# Fitting a minibinder to a bacterial nucleotidyltransferase

The starting design was a helical minibinder of 85 residues, modelled against a bacterial nucleotidyltransferase. All structures and binding effects described here were computed rather than measured.

Target sequence: MAAKIPFDIPRDKIVEFCKRNHIRKLSLFGSVLRRDFGPDSDVDLLVEFDPNHIPGLIRLAGMEIELSEIVGRKVDLRTPQDLSRYFRQEVLDSAVVQYAEDGPRRPSTIGSRA

Starting binder: QFKHFFSYLRSIKNNKKRSKAVKRFAELLLNTDGVLYMSVDEFNRIMEEVDEEEEEEERRLIRRIYRLFKRFLRFILLRRRRRRQ

The two are predicted to dock like this:
């Protein structure tokens, strides 16, 4: 019943990777979810980081390389701000979650929401 | 291929038709210190300003440059891994 992709993603390695890198949510989006996904297509992953552990771009590129090794295909790792504002919410709504930490909402903690 | 990326950035920096925001972003990536310290947070901060002030074409261009820069960094890191003995 989960969305089928044409290759296996090692779930244990994805969970370990996300926890180590302070990722709150990691989702598939883009062509991997469509019928035009082919053997040479990149895998697009949408990442949401813990606000207290936002990486620099060199570190982000290293994560992309490691995820590519885990997935077995070239990974393009994007944050929500990477997305066009016209498509951002639609992409967020249709993305297929691969990892999410418990309780992404923390309304009474830190108070980072206005 | 990364030689063409920096040439592309210089062409944008020198393009009189481009907004100050686009040219400043290109210049930031051309400077060594900006390249080493660019982060997801810094990009988000830039785009908050840009989303208020710029036309859609300019916003799209900045996001494209950012994506190309991330690909450049990946290329450099992979080359470093192959050269390490």

The binder's helix 4 lay across a hydrophobic patch formed by target Leu57, Ile58, Ala61 and Ile65, with salt bridges to target Glu64, Glu69 and Asp82. A binder loop and the start of helix 3 made backbone hydrogen bonds with target Leu57 and Pro55.

Each round modified the parent sequence, the best design up to that point, and substitutions were kept only where stated. Residues belong to the binder unless assigned to the target.

## Helices 3 and 4

Round 1 changed valine 40 to phenylalanine, asparagine 44 to glutamine, arginine 59 to tryptophan and arginine 81 to glutamine. The originals lay by target Ile54, Gln81, Arg85 and Glu69, respectively. The calculation strongly disfavored the set and found no reliable binding geometry. Phe40 may have crowded the close backbone pairing.

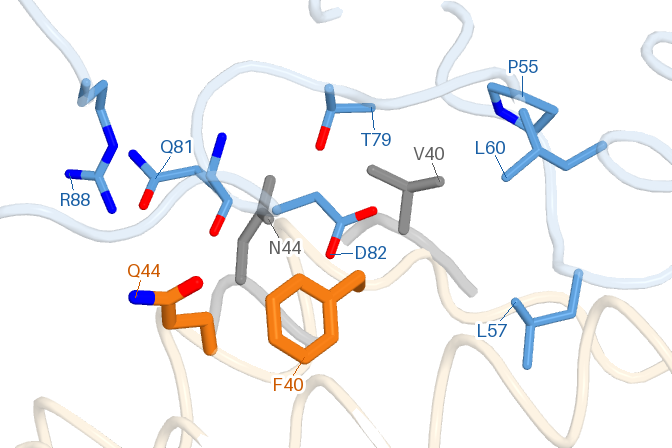
Valine 40 to phenylalanine and asparagine 44 to glutamine near target Pro55 and Gln81, with old side chains gray, new ones orange and target residues blue. In every panel, a dashed line is a polar contact in that particular model; only those that persist from model to model count as bonds in the text.

Round 2 combined arginine 63 to phenylalanine with phenylalanine 69 to asparagine. Arg63 had hydrogen-bonded to the backbone of target Gln81 and Leu83, while Phe69 touched target Leu57. The modelled interaction became much weaker. The binder shifted, Phe63 met target Asp82, and Asn69 made no lasting contact, so lost hydrophobic cover was a plausible cause.

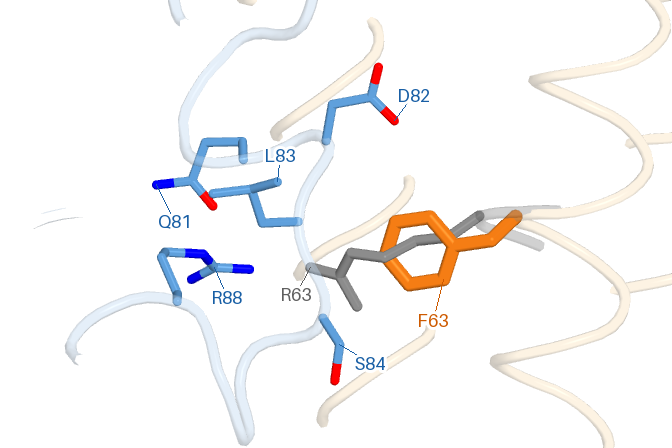
Arginine 63 to phenylalanine beside target Gln81, Asp82 and Leu83.

In round 3, tyrosine 66 to histidine replaced a ring resting on target Leu57 and Asp82, and leucine 78 to glutamate replaced a partner of target Ile65. The pair was expected to reduce affinity greatly. His66 hydrogen-bonded to target Asp82 but left the leucine, and Glu78 put a charge against the isoleucine, both probably poor trades.

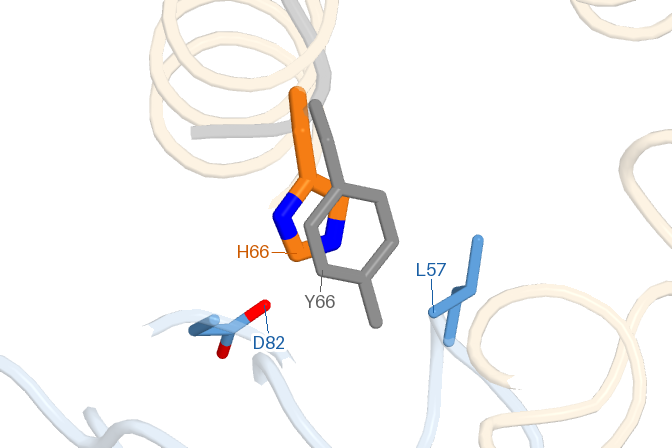
Tyrosine 66 to histidine with target Leu57 and Asp82.

## The loop and the long helical face

Round 4 changed leucine 36 to phenylalanine and aspartate 51 to alanine. Leu36 had grazed target Ile58, and Asp51 target Gln81 and Arg85. These substitutions were predicted to diminish binding. Phe36 settled against target Ile58, but helix 3 lost packing on target Ile54 and Gln81, perhaps outweighing that gain.

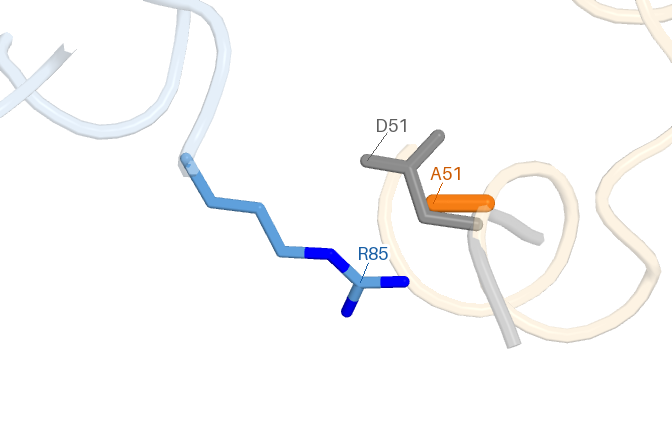
Aspartate 51 to alanine near target Arg85, with the old binder laid onto the new pose.

Round 5 paired histidine 4 to alanine, outside the interface, with arginine 81 to isoleucine, at the salt bridge to target Glu69. Predicted binding was essentially unchanged. Ile81 leaned on target Ile65, suggesting that nonpolar contact could stand in for the charge pair.

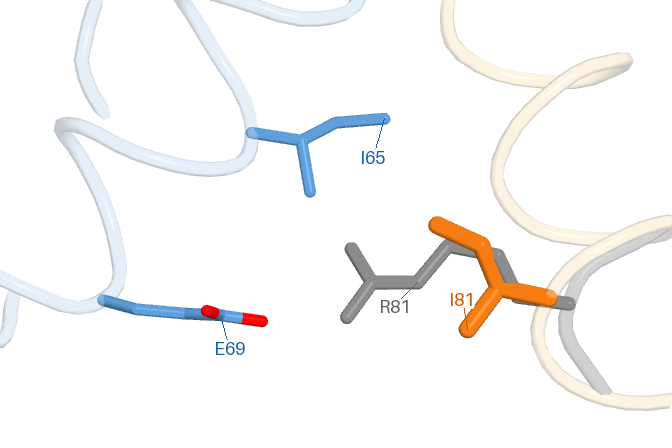
Arginine 81 to isoleucine with target Ile65 and Glu69.

Round 6 changed tyrosine 66 to leucine, beside target Leu57 and Asp82, and leucine 77 to glutamine, over target Ala61 and Ile65. This was expected to hurt. Leu66 only brushed target Leu57 and Gln77 held no stable contact, probably leaving the hydrophobic patch less buried.

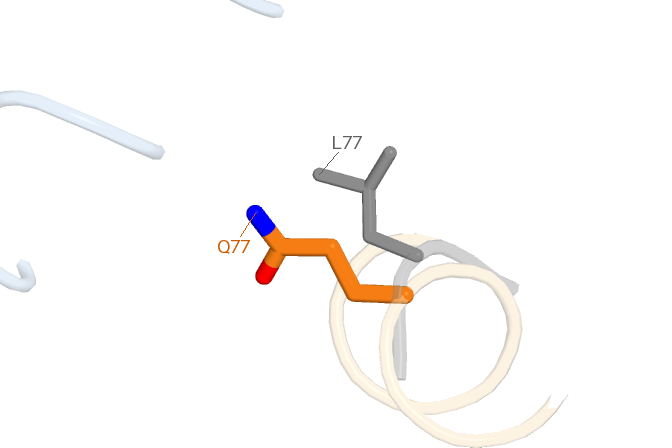
Leucine 77 to glutamine, with the old binder laid onto the new pose.

Round 7 introduced leucine 36 to isoleucine, asparagine 44 to leucine, arginine 59 to tyrosine and arginine 63 to tyrosine. The first three sites neighbored target Ile58, Gln81 and Arg85, and Arg63 bonded to the target backbone. The modelled interaction weakened. All the new side chains packed against the target and new salt bridges formed, so the contacts offered no clear explanation.

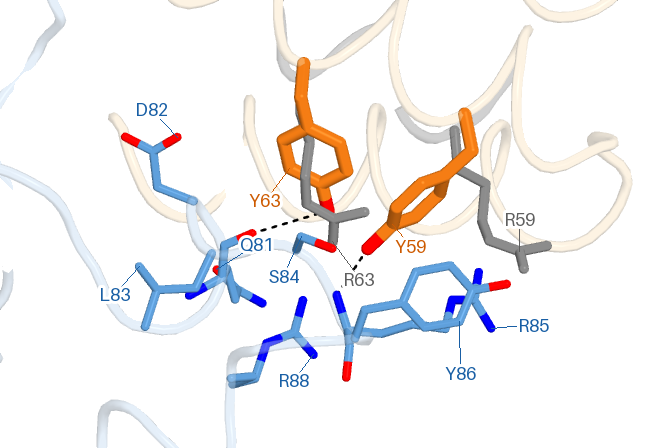
Arginine 63 to tyrosine and arginine 59 to tyrosine near target Asp82, Ser84 and Arg85.

Round 8 changed serine 39 to glutamine, leucine 73 to tryptophan, leucine 77 to threonine and arginine 81 to asparagine. Ser39 had skimmed the target around Gly56, the leucines covered the hydrophobic patch, and Arg81 paired with target Glu69. A large loss of affinity was predicted, and the binder could not be placed confidently. Bulky Trp73 and short Thr77 may have spoiled the fit.

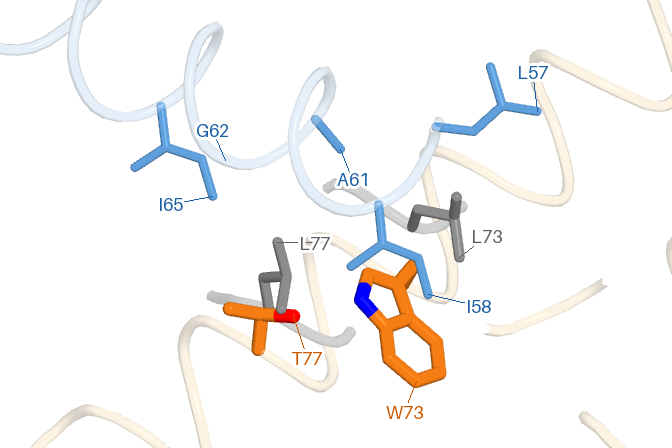
Leucine 77 to threonine and leucine 73 to tryptophan with target Leu57, Ile58, Ala61 and Ile65.

Round 9 changed leucine 36 to glutamate, tyrosine 37 to aspartate, serine 39 to proline and lysine 70 to methionine. The loop residues had touched the target lightly at most, whereas Lys70 bonded to target Asp82 and the backbone of target Leu77. The combination was predicted to boost binding and became the parent sequence.

Met70 packed against target Leu57, Leu60 and Ala61, Pro39 against target Ile54, and Glu36 against target Ile58. Methionine plausibly buried more nonpolar surface, and proline may have stiffened the loop, although no substitution could be credited alone.

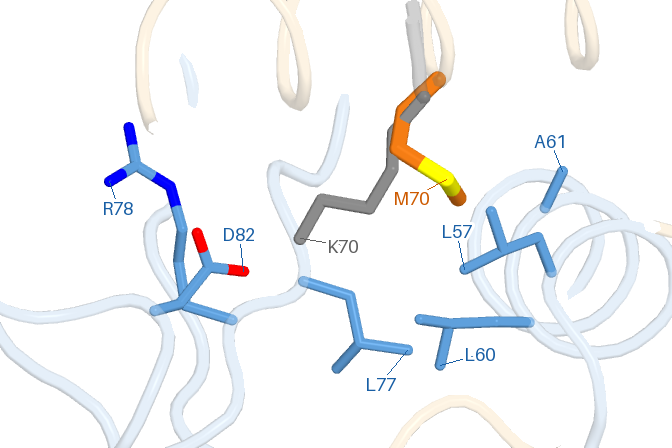
Lysine 70 to methionine among target Leu57, Leu60, Ala61 and Asp82.

## Helix 3 and its neighbors

Round 10 changed methionine 38 to valine, phenylalanine 43 to leucine, asparagine 44 to alanine and leucine 73 to asparagine. Asn44 had hydrogen-bonded to target Gln81, and the others lay on or near target Leu57. The variant was heavily disfavored by the calculation. The binder moved and all four sites disengaged, probably because smaller or more polar side chains could not preserve the packing.

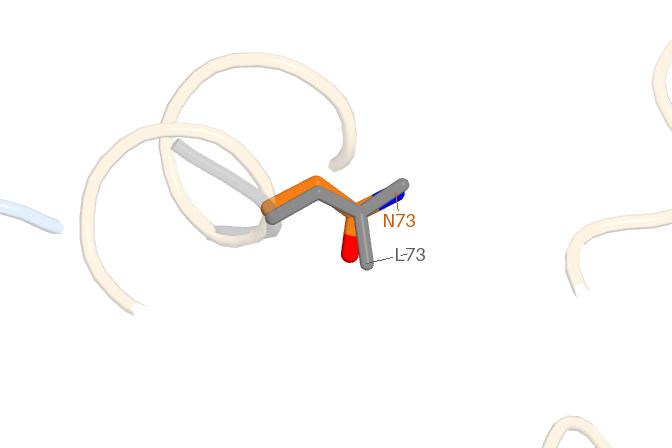
Leucine 73 to asparagine, with the old binder laid onto the new pose.

In round 11, asparagine 44 to arginine altered the partner of target Gln81, and glutamate 52 to glutamine altered a salt bridge to target Arg85. Predicted affinity fell sharply. Arg44 hydrogen-bonded to target Thr79, but Gln52 lost contact. A more positive helix may have suited the region around target Arg85 and Arg88 poorly.

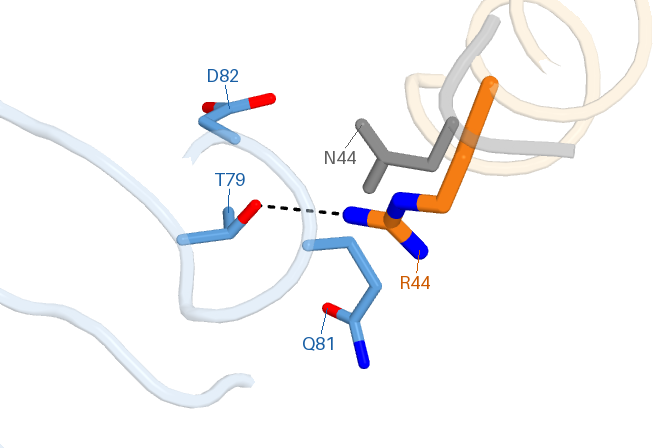
Asparagine 44 to arginine with target Thr79, Gln81 and Asp82.

Round 12 changed glutamate 36 to leucine, valine 40 to isoleucine, glutamate 48 to glutamine and arginine 71 to glutamate. The originals lay by target Ile58, Leu57, Arg88 and Lys74, respectively. The set was expected to reduce affinity. Ile40 packed more widely and Glu71 paired with target Lys74, but salt bridges to target Arg88 and Asp82 disappeared, possibly at greater cost.

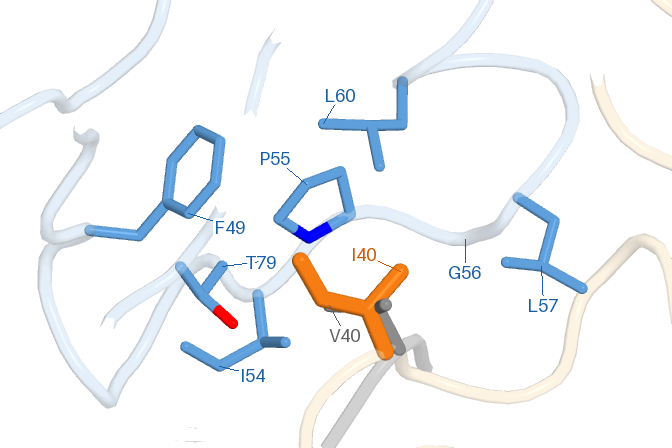
Valine 40 to isoleucine among target Phe49, Pro55, Leu57 and Leu60.

Round 13 combined methionine 47 to proline, at a faint contact with target Gln81, and glutamate 52 to leucine, at the bridge to target Arg85. The modelled interaction stayed about as strong. Pro47 made no persistent contact, while Leu52 lay against the target arginine, perhaps compensating for the lost bridge.

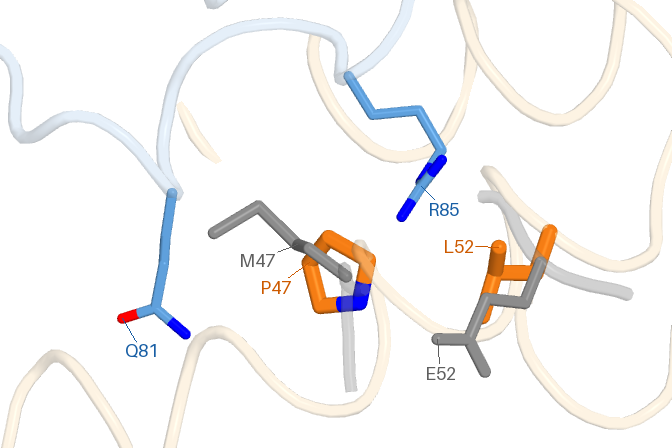
Glutamate 52 to leucine and methionine 47 to proline near target Gln81 and Arg85.

Round 14 changed methionine 38 to leucine, proline 39 to tryptophan, valine 40 to phenylalanine and leucine 73 to tryptophan. These sites lined the target from Ile54 to Leu60. The substitutions were expected to hurt badly, and no dependable pose emerged. Three large rings probably overfilled this snug region.

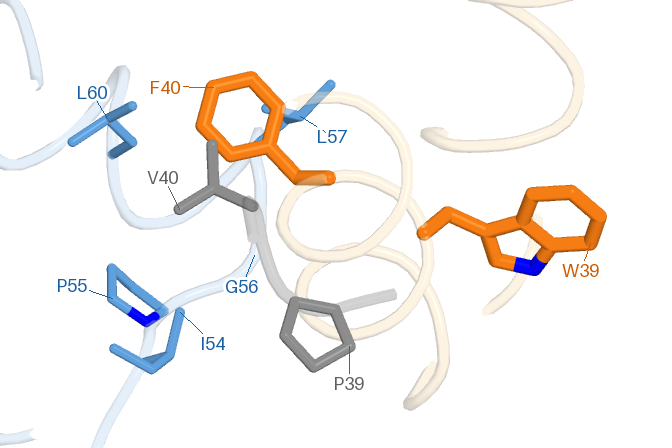
Valine 40 to phenylalanine and proline 39 to tryptophan, laid onto the earlier pose near target Ile54, Pro55 and Leu57.

Round 15 paired proline 39 to leucine, against target Ile54, with arginine 63 to threonine, at the hydrogen bonds to the target backbone from Gln81 to Leu83. This was predicted to diminish binding severely, leaving the binder's placement uncertain. The loop may have loosened, and threonine was probably too short to keep those bonds.

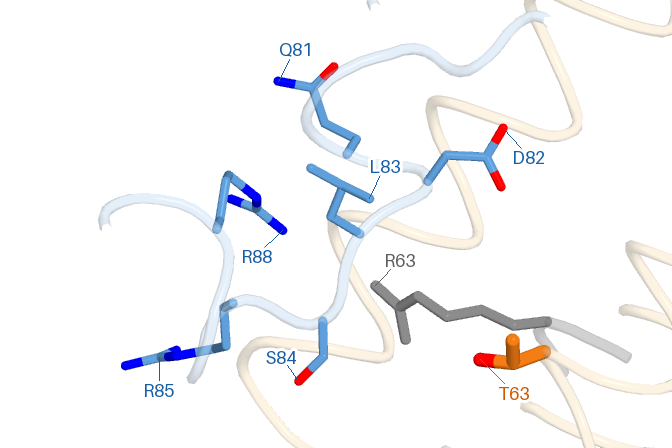
Arginine 63 to threonine, laid onto the earlier pose beside target Gln81, Asp82 and Leu83.

Round 16 changed phenylalanine 43 to methionine and aspartate 51 to glutamate. Phe43 had rested on target Leu57, while Asp51 bonded to the backbone of target Arg85 and paired with target Arg88. The substitutions were expected to enhance affinity, and both entered the parent sequence.

Met43 kept the leucine contact, Glu51 had no regular partner, and Arg74 gained packing on target Lys74. Flexible methionine may have fitted more easily than a rigid ring, but the contacts did not clearly explain the gain.

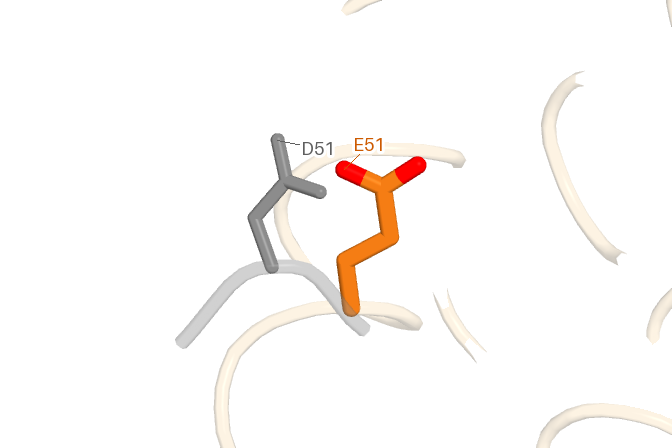
Aspartate 51 to glutamate, with the old binder laid onto the new pose.

## Around target Gln81

Round 17 changed proline 39 to tyrosine, which lightly touched target Ile54 through Gly56, and asparagine 44 to serine, against target Gln81. The calculation strongly disfavored the pair and gave no trustworthy complex. Losing proline's rigidity or asparagine's reach could have been responsible.

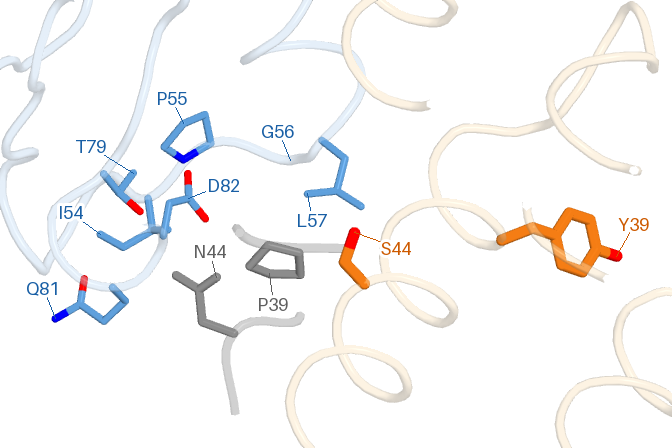
Asparagine 44 to serine and proline 39 to tyrosine, laid onto the earlier pose near target Ile54 and Gln81.

Round 18 introduced aspartate 37 to isoleucine, arginine 63 to histidine, leucine 73 to tyrosine and arginine 81 to tyrosine. Asp37 had grazed target Leu57 and Ile58, Leu73 covered them, and the arginines bonded to target Gln81 and Glu69. The modelled interaction became far weaker, with no convincing pose. Crowding at position 73 was again a possible cause.

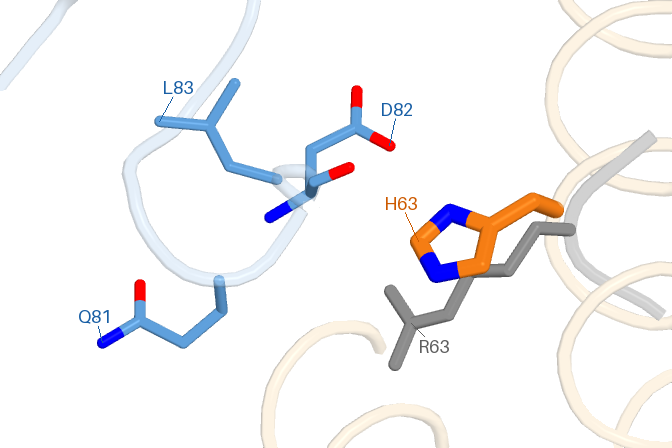
Arginine 63 to histidine with target Gln81, Asp82 and Leu83.

Round 19 combined arginine 63 to phenylalanine, at the backbone bond to target Gln81, with arginine 79 to glutamate, off the interface. Expected affinity hardly moved. Phe63 spread across target Asp82, Leu83 and Ser84, apparently replacing the bond with packing. This cast suspicion on Asn69 in round 2, although the parent sequences differed.

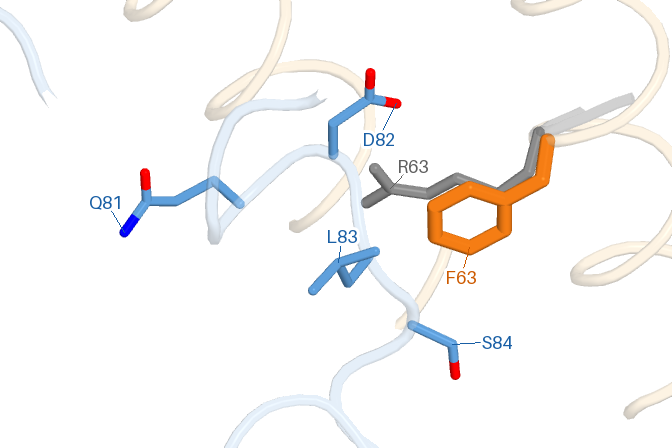
Arginine 63 to phenylalanine alongside target Gln81 through Ser84.

## The interface as a whole

The best design came from round 16 and was predicted to bind far better than the start. It carried Glu36, Asp37, Pro39, Met43, Glu51 and Met70.

Final binder: QFKHFFSYLRSIKNNKKRSKAVKRFAELLLNTDGVEDMPVDEMNRIMEEVEEEEEEEERRLIRRIYRLFMRFLRFILLRRRRRRQ

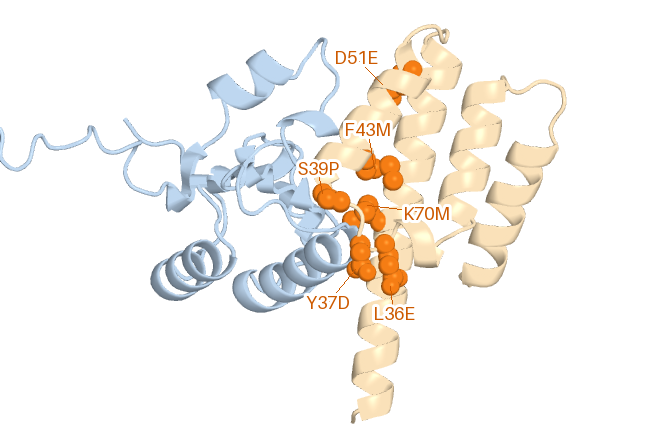
The final complex, with the target pale blue, the binder pale orange and side chains differing from the start as orange spheres.

The predictions favored covering the target's hydrophobic patch with medium-sized nonpolar side chains: Val40, Met43, Met70, Leu73, Leu77 and Leu78. Alongside them, the favored design had proline at 39 and backbone hydrogen bonds from positions 36, 38 and 40 to target Pro55, Leu57 and Ile58. At the rim, it kept Asn44 against target Gln81 and Arg74 paired with target Glu64, while positions 52, 63 and 81 could sometimes trade polar bonds for packing.

The calculations disfavored variants with large rings at 39, 40 or 73, polar residues at 69, 73, 77 or 78, or replacements for Asn44 or Tyr66. Because substitutions always came in groups, these preferences remained inferences about the individual positions.